# Designing an antibody Fv against a WGR domain-containing protein

The target is a WGR domain-containing protein from a marine sediment metagenome.

Target sequence: MTRLVVCRASETDTGNHYHREGEKRFYVTIIRDTRVGFLLGPYSNHQEAVDHVEHGRKLATGADFWADFDSFGTVSLPAEVSKRTVFGS

Starting heavy (HC) and light (LC) chains, each numbered sequentially: VH: EVQLVESGGGLVQPGGSLRLSCAASGFSLSSAGMHWVRQAPGQGLEWVAYIGRYQDYTSYADSVKGRFTISADTSKNTAYLQMNSLRAEDTAVYYCARNSFYYSGGRRSTFMDYWGQGTLVTVSS VL: DIQMTQSPSSLSASVGDRVTITCRASQSIGNNLAWYQQKPGKAPKLLIYSASTLQSGVPSRFSGSRSGTDFTLTISSLQPEDFATYYCQQNGGSRPEWTFGQGTKVEIK

Predicted starting complex, target first:
Amino acid sequence: MTRLVVCRASETDTGNHYHREGEKRFYVTIIRDTRVGFLLGPYSNHQEAVDHVEHGRKLATGADFWADFDSFGTVSLPAEVSKRTVFGS
Amino acid sequence: EVQLVESGGGLVQPGGSLRLSCAASGFSLSSAGMHWVRQAPGQGLEWVAYIGRYQDYTSYADSVKGRFTISADTSKNTAYLQMNSLRAEDTAVYYCARNSFYYSGGRRSTFMDYWGQGTLVTVSS
Amino acid sequence: DIQMTQSPSSLSASVGDRVTITCRASQSIGNNLAWYQQKPGKAPKLLIYSASTLQSGVPSRFSGSRSGTDFTLTISSLQPEDFATYYCQQNGGSRPEWTFGQGTKVEIK
């Protein structure tokens, strides 16, 4: 069974991101203690990411039992910041 | 204060069914997973089933798979154990217990931090 | 599957004695081990989690330690209220299965 790798939140924070008008990417995230993992995405709008949170959670729990104890949500990043996700989009 | 109260135990014939309840107070079942653990007379503890805090992850001991079903109703703050096709070896005191976990500094652990008083199930002809 | 081998099955000791109870896991479980106390006719009570972390309200005479796959519960000075059966418990495998040791009954002279 593949083990999830969850990074510290500060390791994913690139600080002063530039946001272009209407150019954001949205991701489904897992939060484990102080760490953030990127499960699904990118998506072009927030609601699309929200709609995939439950799917991402089930994939994470299926891959790693410990994900049952984690929090799940979404994050937006500037389009120029690209994150590789565990499960794609 | 956290409390767990089991009910629904009793005498049942082999092949019969019984549903146990575990009423929780002092916390929400949406925030914690739950276990059923049983103890046959004069014997040790045996884990039976787990339901995750999101209520869609379940796990069972091999001895009860296909016969027992764990569930939870968060609106009633109550967990359940549906026991079908009961056998004499299912005779035990059944406890529910709240799952808790520890994550810090690379250390992690799951454990059962609060237990109910137990309810006796006797399977006998 | 992970098996927990607990020893001894029973022991008898005097008030004030140092008591040691051991659990061995059949494979690595890291620190994912808890200790429980069960008195006759009562539900189990959590003593220690994460191998060595004492649960709130548990007397400091109880301690836990790990060496590889060997885990130890120690009662530094046995008290009359420590008459009980003690269980270890783990979930360290890839499958979410919780396994208890068979128990150690501690009798007070």

All structures and binding effects here are computed predictions, with no experimental measurements behind them.

## The heavy-chain loops

Design 1. What follows from HC Gly52Asp and Tyr54Thr in CDR-H2, with LC Asn32Asp in CDR-L1?

Result: The design is predicted to bind far more weakly than the starting incumbent, and has no reliable pose. HC Tyr54 originally rests against target Arg57, Asp68 and Phe72 and hydrogen-bonds to the Asp70 backbone. Threonine probably cannot span that surface, while HC Asp52 may repel nearby target Asp68.

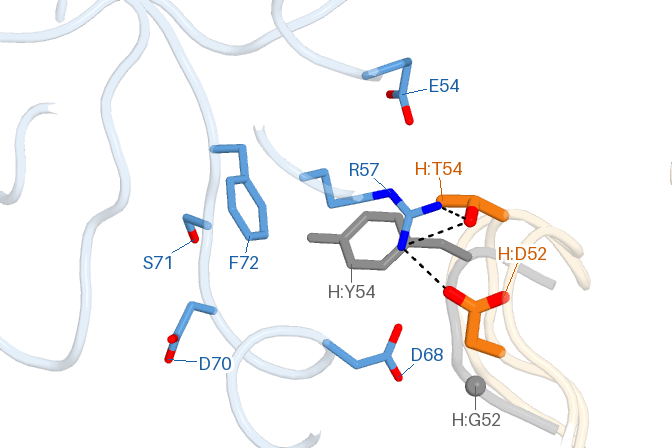
HC Tyr54Thr and Gly52Asp near target Arg57, Asp68 and Phe72, with old side chains gray, new ones orange and target residues blue. These views use one predicted model apiece and draw its polar contacts as dashes; a bond that most other predictions lack is treated as absent in the text.

Design 2. How do HC Tyr50His in CDR-H2 and Tyr103Phe and Arg108Glu in CDR-H3 fare?

Result: The modelled interaction gets much weaker, leaving the placement uncertain. In the incumbent, HC Tyr50 contacts target Phe65 and Asp68, while HC Tyr103 and Arg108 lean on target Trp66. Reversing the charge might have relieved repulsion from target Arg3 and Arg32, but no net benefit appears.

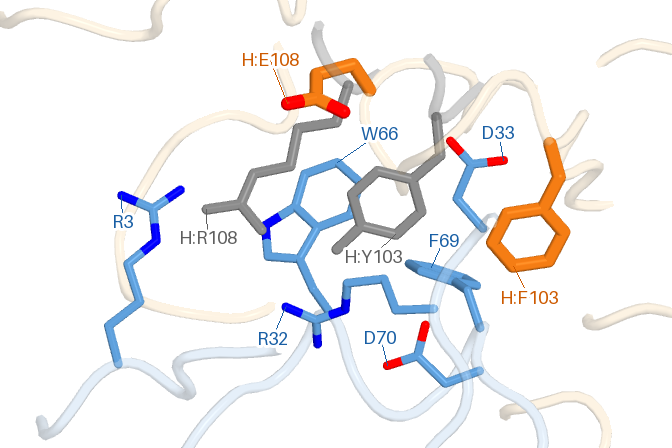
HC Tyr103Phe and Arg108Glu, overlaid on the earlier pose, near target Arg3, Arg32 and Trp66.

Design 3. What about HC Tyr50Ile and Arg53His in CDR-H2, plus Ser109Asn in CDR-H3?

Result: This is a poorer predicted binder. The pose moves, bringing HC Ile50 and His53 against target Phe69. HC Tyr50's hydrogen bond to target Asp68 disappears, as does packing of LC Trp98 on target Phe65 and HC Thr110 on Phe69. New polar contacts with target Asp70 apparently do not compensate.

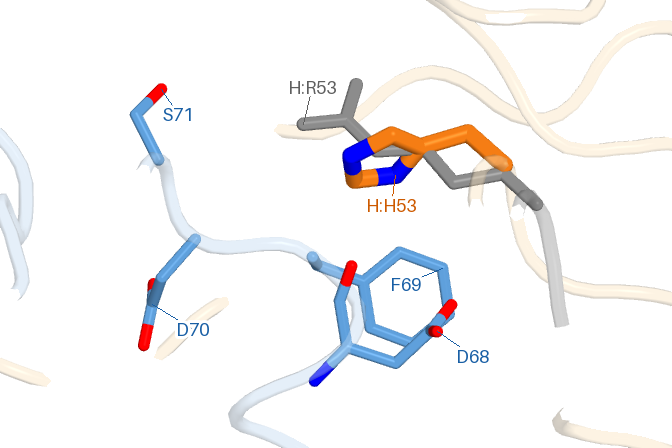
HC Arg53His near target Asp68, Phe69 and Asp70.

## Around target Trp66

Design 4. What happens with HC Ser109Thr in CDR-H3 and LC Ser94Asp in CDR-L3?

Result: Predicted binding is essentially unchanged, so the incumbent stays. LC Asp94 gains a backbone hydrogen bond with target Trp66, and HC Tyr103 bonds to target Asp70, while HC position 109 loses a faint touch on Trp66. Extra hydrogen bonds need not help, since polar groups give up water to form them.

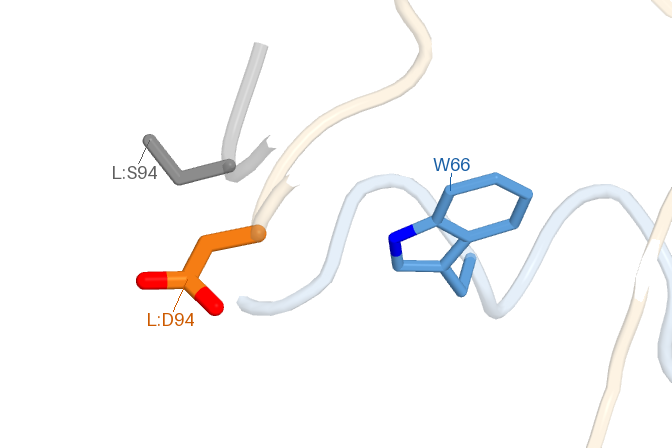
LC Ser94Asp beside target Trp66, with the old binder overlaid on the new pose.

Design 5. Do HC Arg108Lys in CDR-H3 and LC Pro96Leu in CDR-L3 change anything?

Result: The modelled interaction is about as strong as before, and neither mutation is kept. HC Lys108 preserves the positive charge and the packing on target Trp66. LC Leu96 reaches target Phe69 as well as Phe65, but LC Trp98 leaves Phe65, perhaps an even trade.

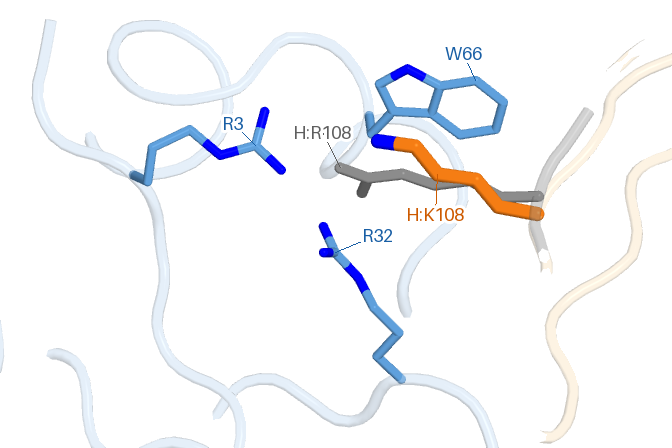
HC Arg108Lys near target Arg3, Arg32 and Trp66.

Design 6. What comes of HC Arg53Tyr in CDR-H2, with Asn99Gln and Arg108Gly in CDR-H3?

Result: The combination is computed to be strongly unfavorable, and no dependable pose emerges. Glycine removes the long side chain lying on target Trp66, and HC Arg53's hydrogen bond to the target Asp70 backbone may go too. The effects cannot be separated.

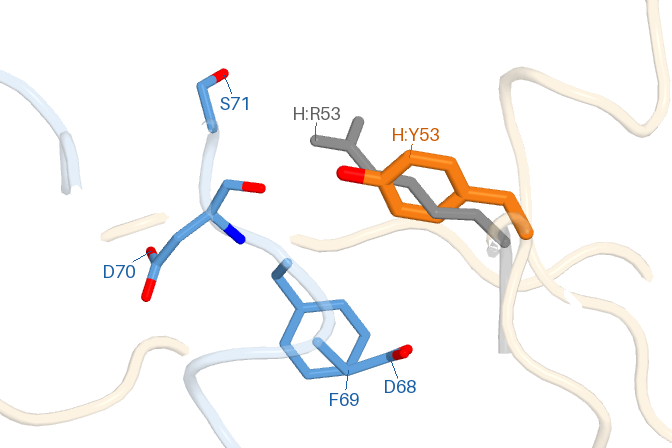
HC Arg53Tyr, overlaid on the earlier pose, near target Asp68 and Asp70.

Design 7. How does the Fv respond to HC Tyr50Asn in CDR-H2, with Tyr103Ile and Arg108Ile in CDR-H3?

Result: These mutations are predicted to impair binding. In a shifted pose both isoleucines reach target Phe69, but HC Asn50 only grazes target Phe65 and HC Thr110 leaves Trp66. Added hydrophobic contact seemingly cannot replace the original fit.

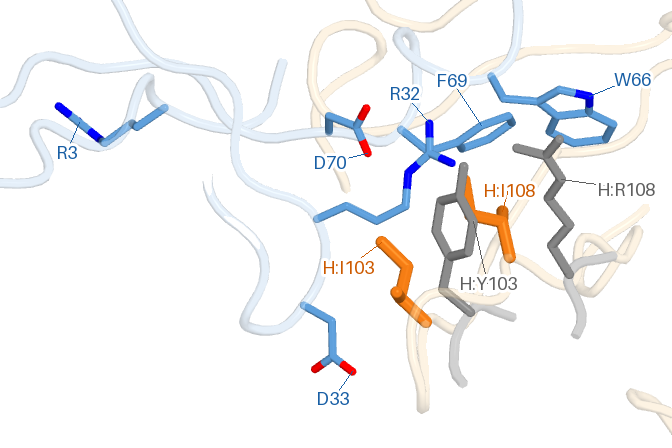
HC Arg108Ile and Tyr103Ile near target Arg32, Asp33, Trp66 and Phe69.

Design 8. What is the effect of HC Thr110Val in CDR-H3, LC Asn32Leu in CDR-L1 and LC Ser94Asp in CDR-L3?

Result: The design is predicted to bind more tightly and becomes the incumbent, with all three mutations. HC Val110 keeps threonine's contacts with target Trp66 and Phe69 but swaps a hydroxyl for a methyl, which plausibly suits these rings. HC Asn99 and Arg108 now also pack against target Phe69. LC Leu32 makes no lasting contact and LC Asp94 just brushes target Arg3, though neither can be denied a share of the credit.

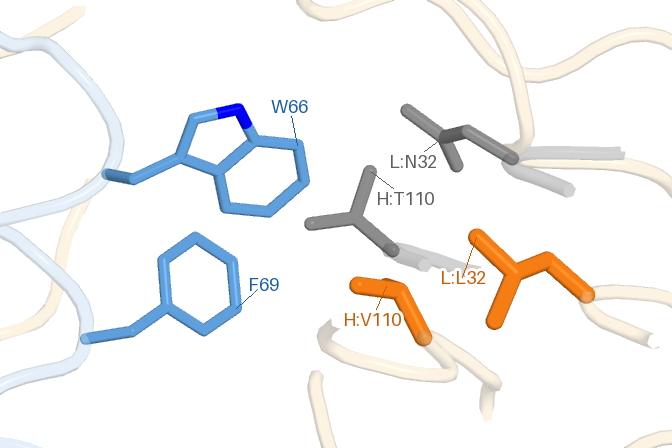
HC Thr110Val and LC Asn32Leu near target Trp66 and Phe69.

## The charged rim and its neighbors

Design 9. What do HC Asp56Glu in CDR-H2, HC Tyr103Arg in CDR-H3 and LC Asn91Thr in CDR-L3 do together?

Result: The modelled interaction gets stronger, and all three pass into a new incumbent. HC Arg103 trades tyrosine's packing and hydrogen bond for a salt bridge to target Asp33. HC Glu56 lies along target Lys58 and Thr61, giving up a salt bridge to Arg57 but escaping the like charge of Asp68. LC Thr91 makes no steady contact. Better charge matching may explain the gain, although the pose also shifts and several hydrogen bonds are lost.

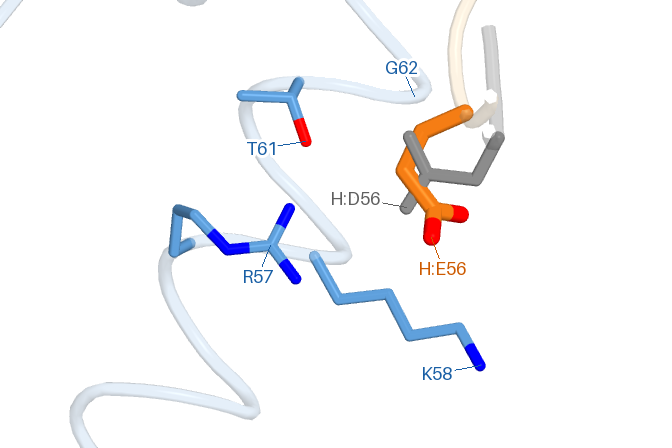
HC Asp56Glu near target Arg57, Lys58 and Thr61, with the old binder overlaid on the new pose.

Design 10. How do HC Tyr57Arg in CDR-H2, HC Arg108Ala in CDR-H3 and LC Asp94Thr in CDR-L3 compare?

Result: The design is predicted to bind more weakly. In the incumbent, HC Arg108 now forms salt bridges with target Asp33 and Asp70, and LC Asp94 with target Arg3. Alanine and threonine forfeit these, a likely cost. HC Arg57 still reaches target Phe65 but drops tyrosine's packing on Met1 and Asp64.

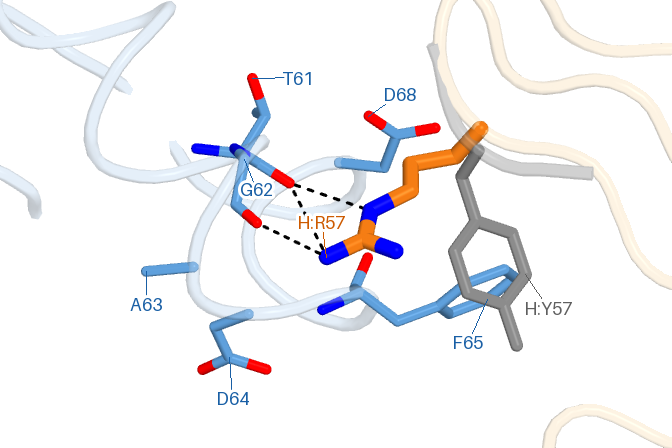
HC Tyr57Arg near target Thr61, Gly62 and Phe65, with the old binder overlaid on the new pose.

## The loops facing target Phe65 to Phe69

Design 11. What results from HC Arg53Val and Tyr57Ile in CDR-H2, plus Phe101Ser in CDR-H3?

Result: This is a far poorer predicted binder, with no trustworthy pose. HC Arg53 had covered target Asp68, HC Tyr57 target Phe65, and HC Phe101 target Trp66 and Phe69. Shrinking all three probably removes too much contact surface.

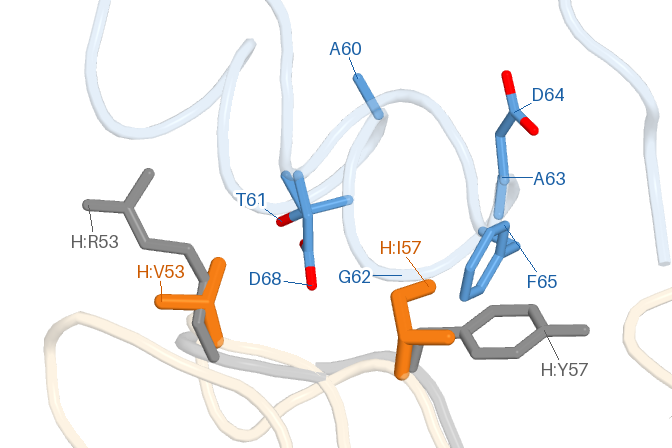
HC Tyr57Ile and Arg53Val, overlaid on the earlier pose, near target Thr61, Phe65 and Asp68.

Design 12. What if CDR-H3 takes HC Phe101Leu and Arg108Ile?

Result: The pair is predicted to impair binding severely, and the pose is unresolved. Both original residues contact target Trp66. The replacements are hydrophobic, but leucine lacks a flat ring and isoleucine cannot pair with target Asp33 or Asp70, either of which may matter.

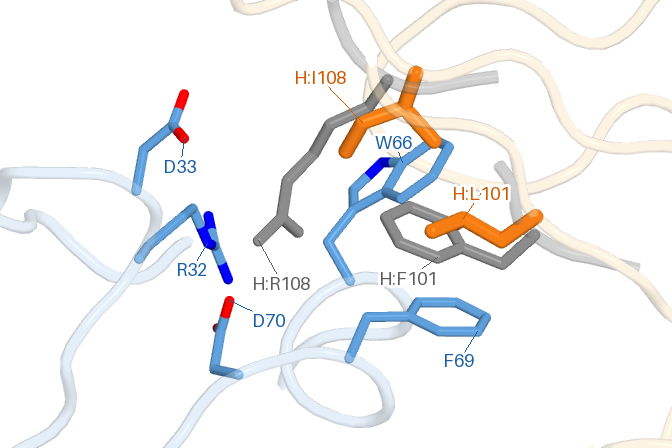
HC Arg108Ile and Phe101Leu near target Asp33, Trp66, Phe69 and Asp70.

Design 13. What about HC Asn99Ser, Phe101Trp and Val110Leu, all in CDR-H3?

Result: The modelled interaction becomes much weaker. HC Trp101 retains target Phe69 but loses Trp66, HC Leu110 touches the same rings as valine, and HC Ser99 loses marginal contacts. CDR-H2 also sheds packing on target Thr61 and Asp68, suggesting that the bulkier residues unsettle the fit.

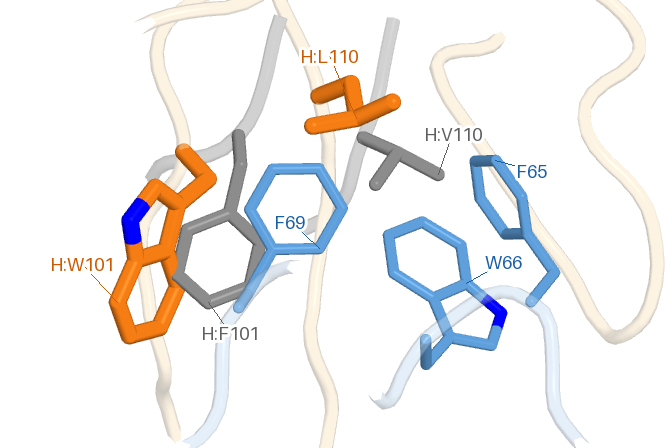
HC Val110Leu and Phe101Trp near target Phe65, Trp66 and Phe69.

Design 14. How do HC Arg53Leu in CDR-H2 and LC Trp98Pro in CDR-L3 fare?

Result: They are computed to be highly unfavorable. HC Leu53 keeps arginine's contacts with target Asp68, but LC Pro98 loses target Phe65. The pose moves, and LC Gly93 loses its backbone hydrogen bond with target Trp66. Proline may both remove a useful ring and distort the loop.

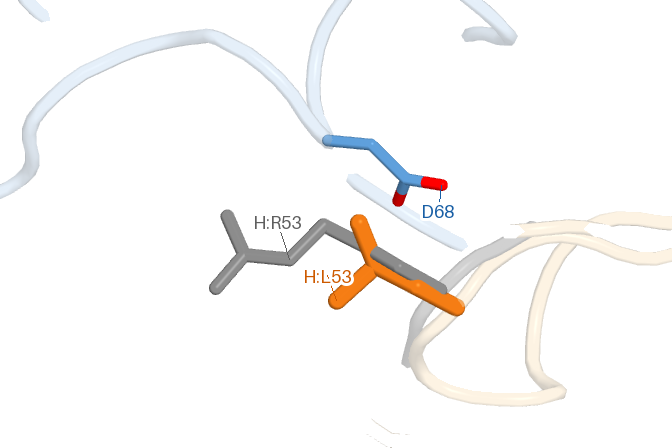
HC Arg53Leu beside target Asp68.

Design 15. What follows from HC Gly52Tyr and Tyr54Leu in CDR-H2, with Arg103Gly in CDR-H3?

Result: Predicted binding is much weaker, with no credible pose. HC Gly103 cannot form the salt bridge to target Asp33, and HC Leu54 lacks the ring that covered target Arg57, Thr61 and Asp68. HC Tyr52 may also be too large beside Asp68.

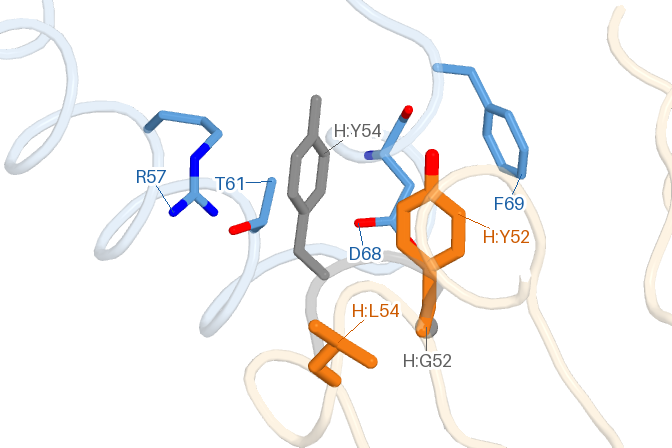
HC Tyr54Leu and Gly52Tyr, overlaid on the earlier pose, near target Arg57, Thr61 and Asp68.

Design 16. What happens with HC Thr58Ile in CDR-H2 and LC Trp98Phe in CDR-L3?

Result: The pair is predicted to improve binding, and both join the incumbent. LC Phe98 keeps a ring against target Phe65, and LC Arg95 gains packing on target Met1. HC position 58 has no steady contact before or after, so the contacts leave the gain largely unexplained.

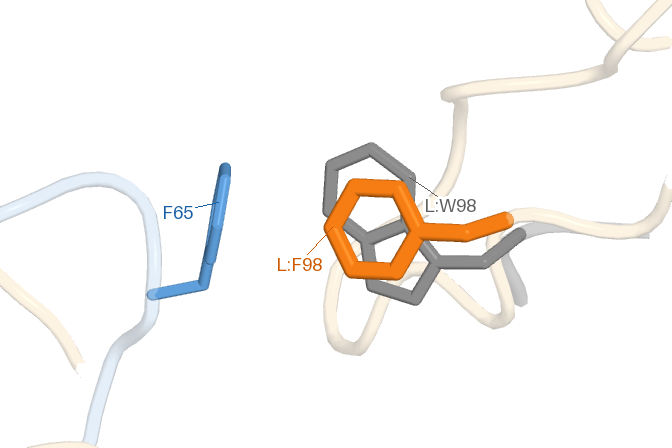
LC Trp98Phe beside target Phe65.

## What the target wants

Design 16 is the best overall, predicted to bind far more tightly than the start and with a confidently modelled interface. It carries HC Asp56Glu, Thr58Ile, Tyr103Arg and Thr110Val, and LC Asn32Leu, Asn91Thr, Ser94Asp and Trp98Phe.

Final sequences: VH: EVQLVESGGGLVQPGGSLRLSCAASGFSLSSAGMHWVRQAPGQGLEWVAYIGRYQEYISYADSVKGRFTISADTSKNTAYLQMNSLRAEDTAVYYCARNSFYRSGGRRSVFMDYWGQGTLVTVSS VL: DIQMTQSPSSLSASVGDRVTITCRASQSIGNLLAWYQQKPGKAPKLLIYSASTLQSGVPSRFSGSRSGTDFTLTISSLQPEDFATYYCQQTGGDRPEFTFGQGTKVEIK

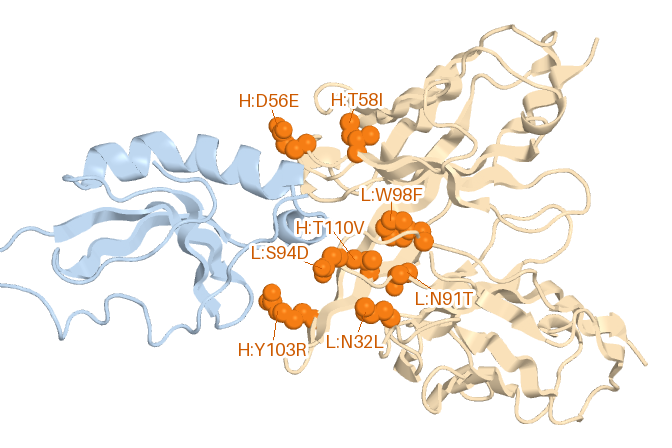
The final complex, with the target pale blue, the binder pale orange and side chains that differ from the start as orange spheres.

Mutations always came in groups, so individual preferences are inferences. The predictions favor close hydrophobic cover for the target's helical Phe65, Trp66 and Phe69: aromatic rings at HC Tyr50, Tyr57 and Phe101 and LC Phe98, with compact HC Val110 and LC Pro96. Alongside, HC Arg53, Tyr54 and Glu56 supply long or broad side chains against target Arg57, Lys58, Thr61 and Asp68.

At the rim, they favor complementary charges: HC Arg103 and Arg108 for the target's loop residues Asp33 and Asp70, and LC Asp94 for target Arg3.

They disfavor removing the positive charge at HC 108, replacing HC Tyr50, Arg53, Tyr57 or Phe101, enlarging HC Gly52 while shrinking Tyr54, and putting proline at LC 98. Every design tried with one of those changes is a poorer predicted binder.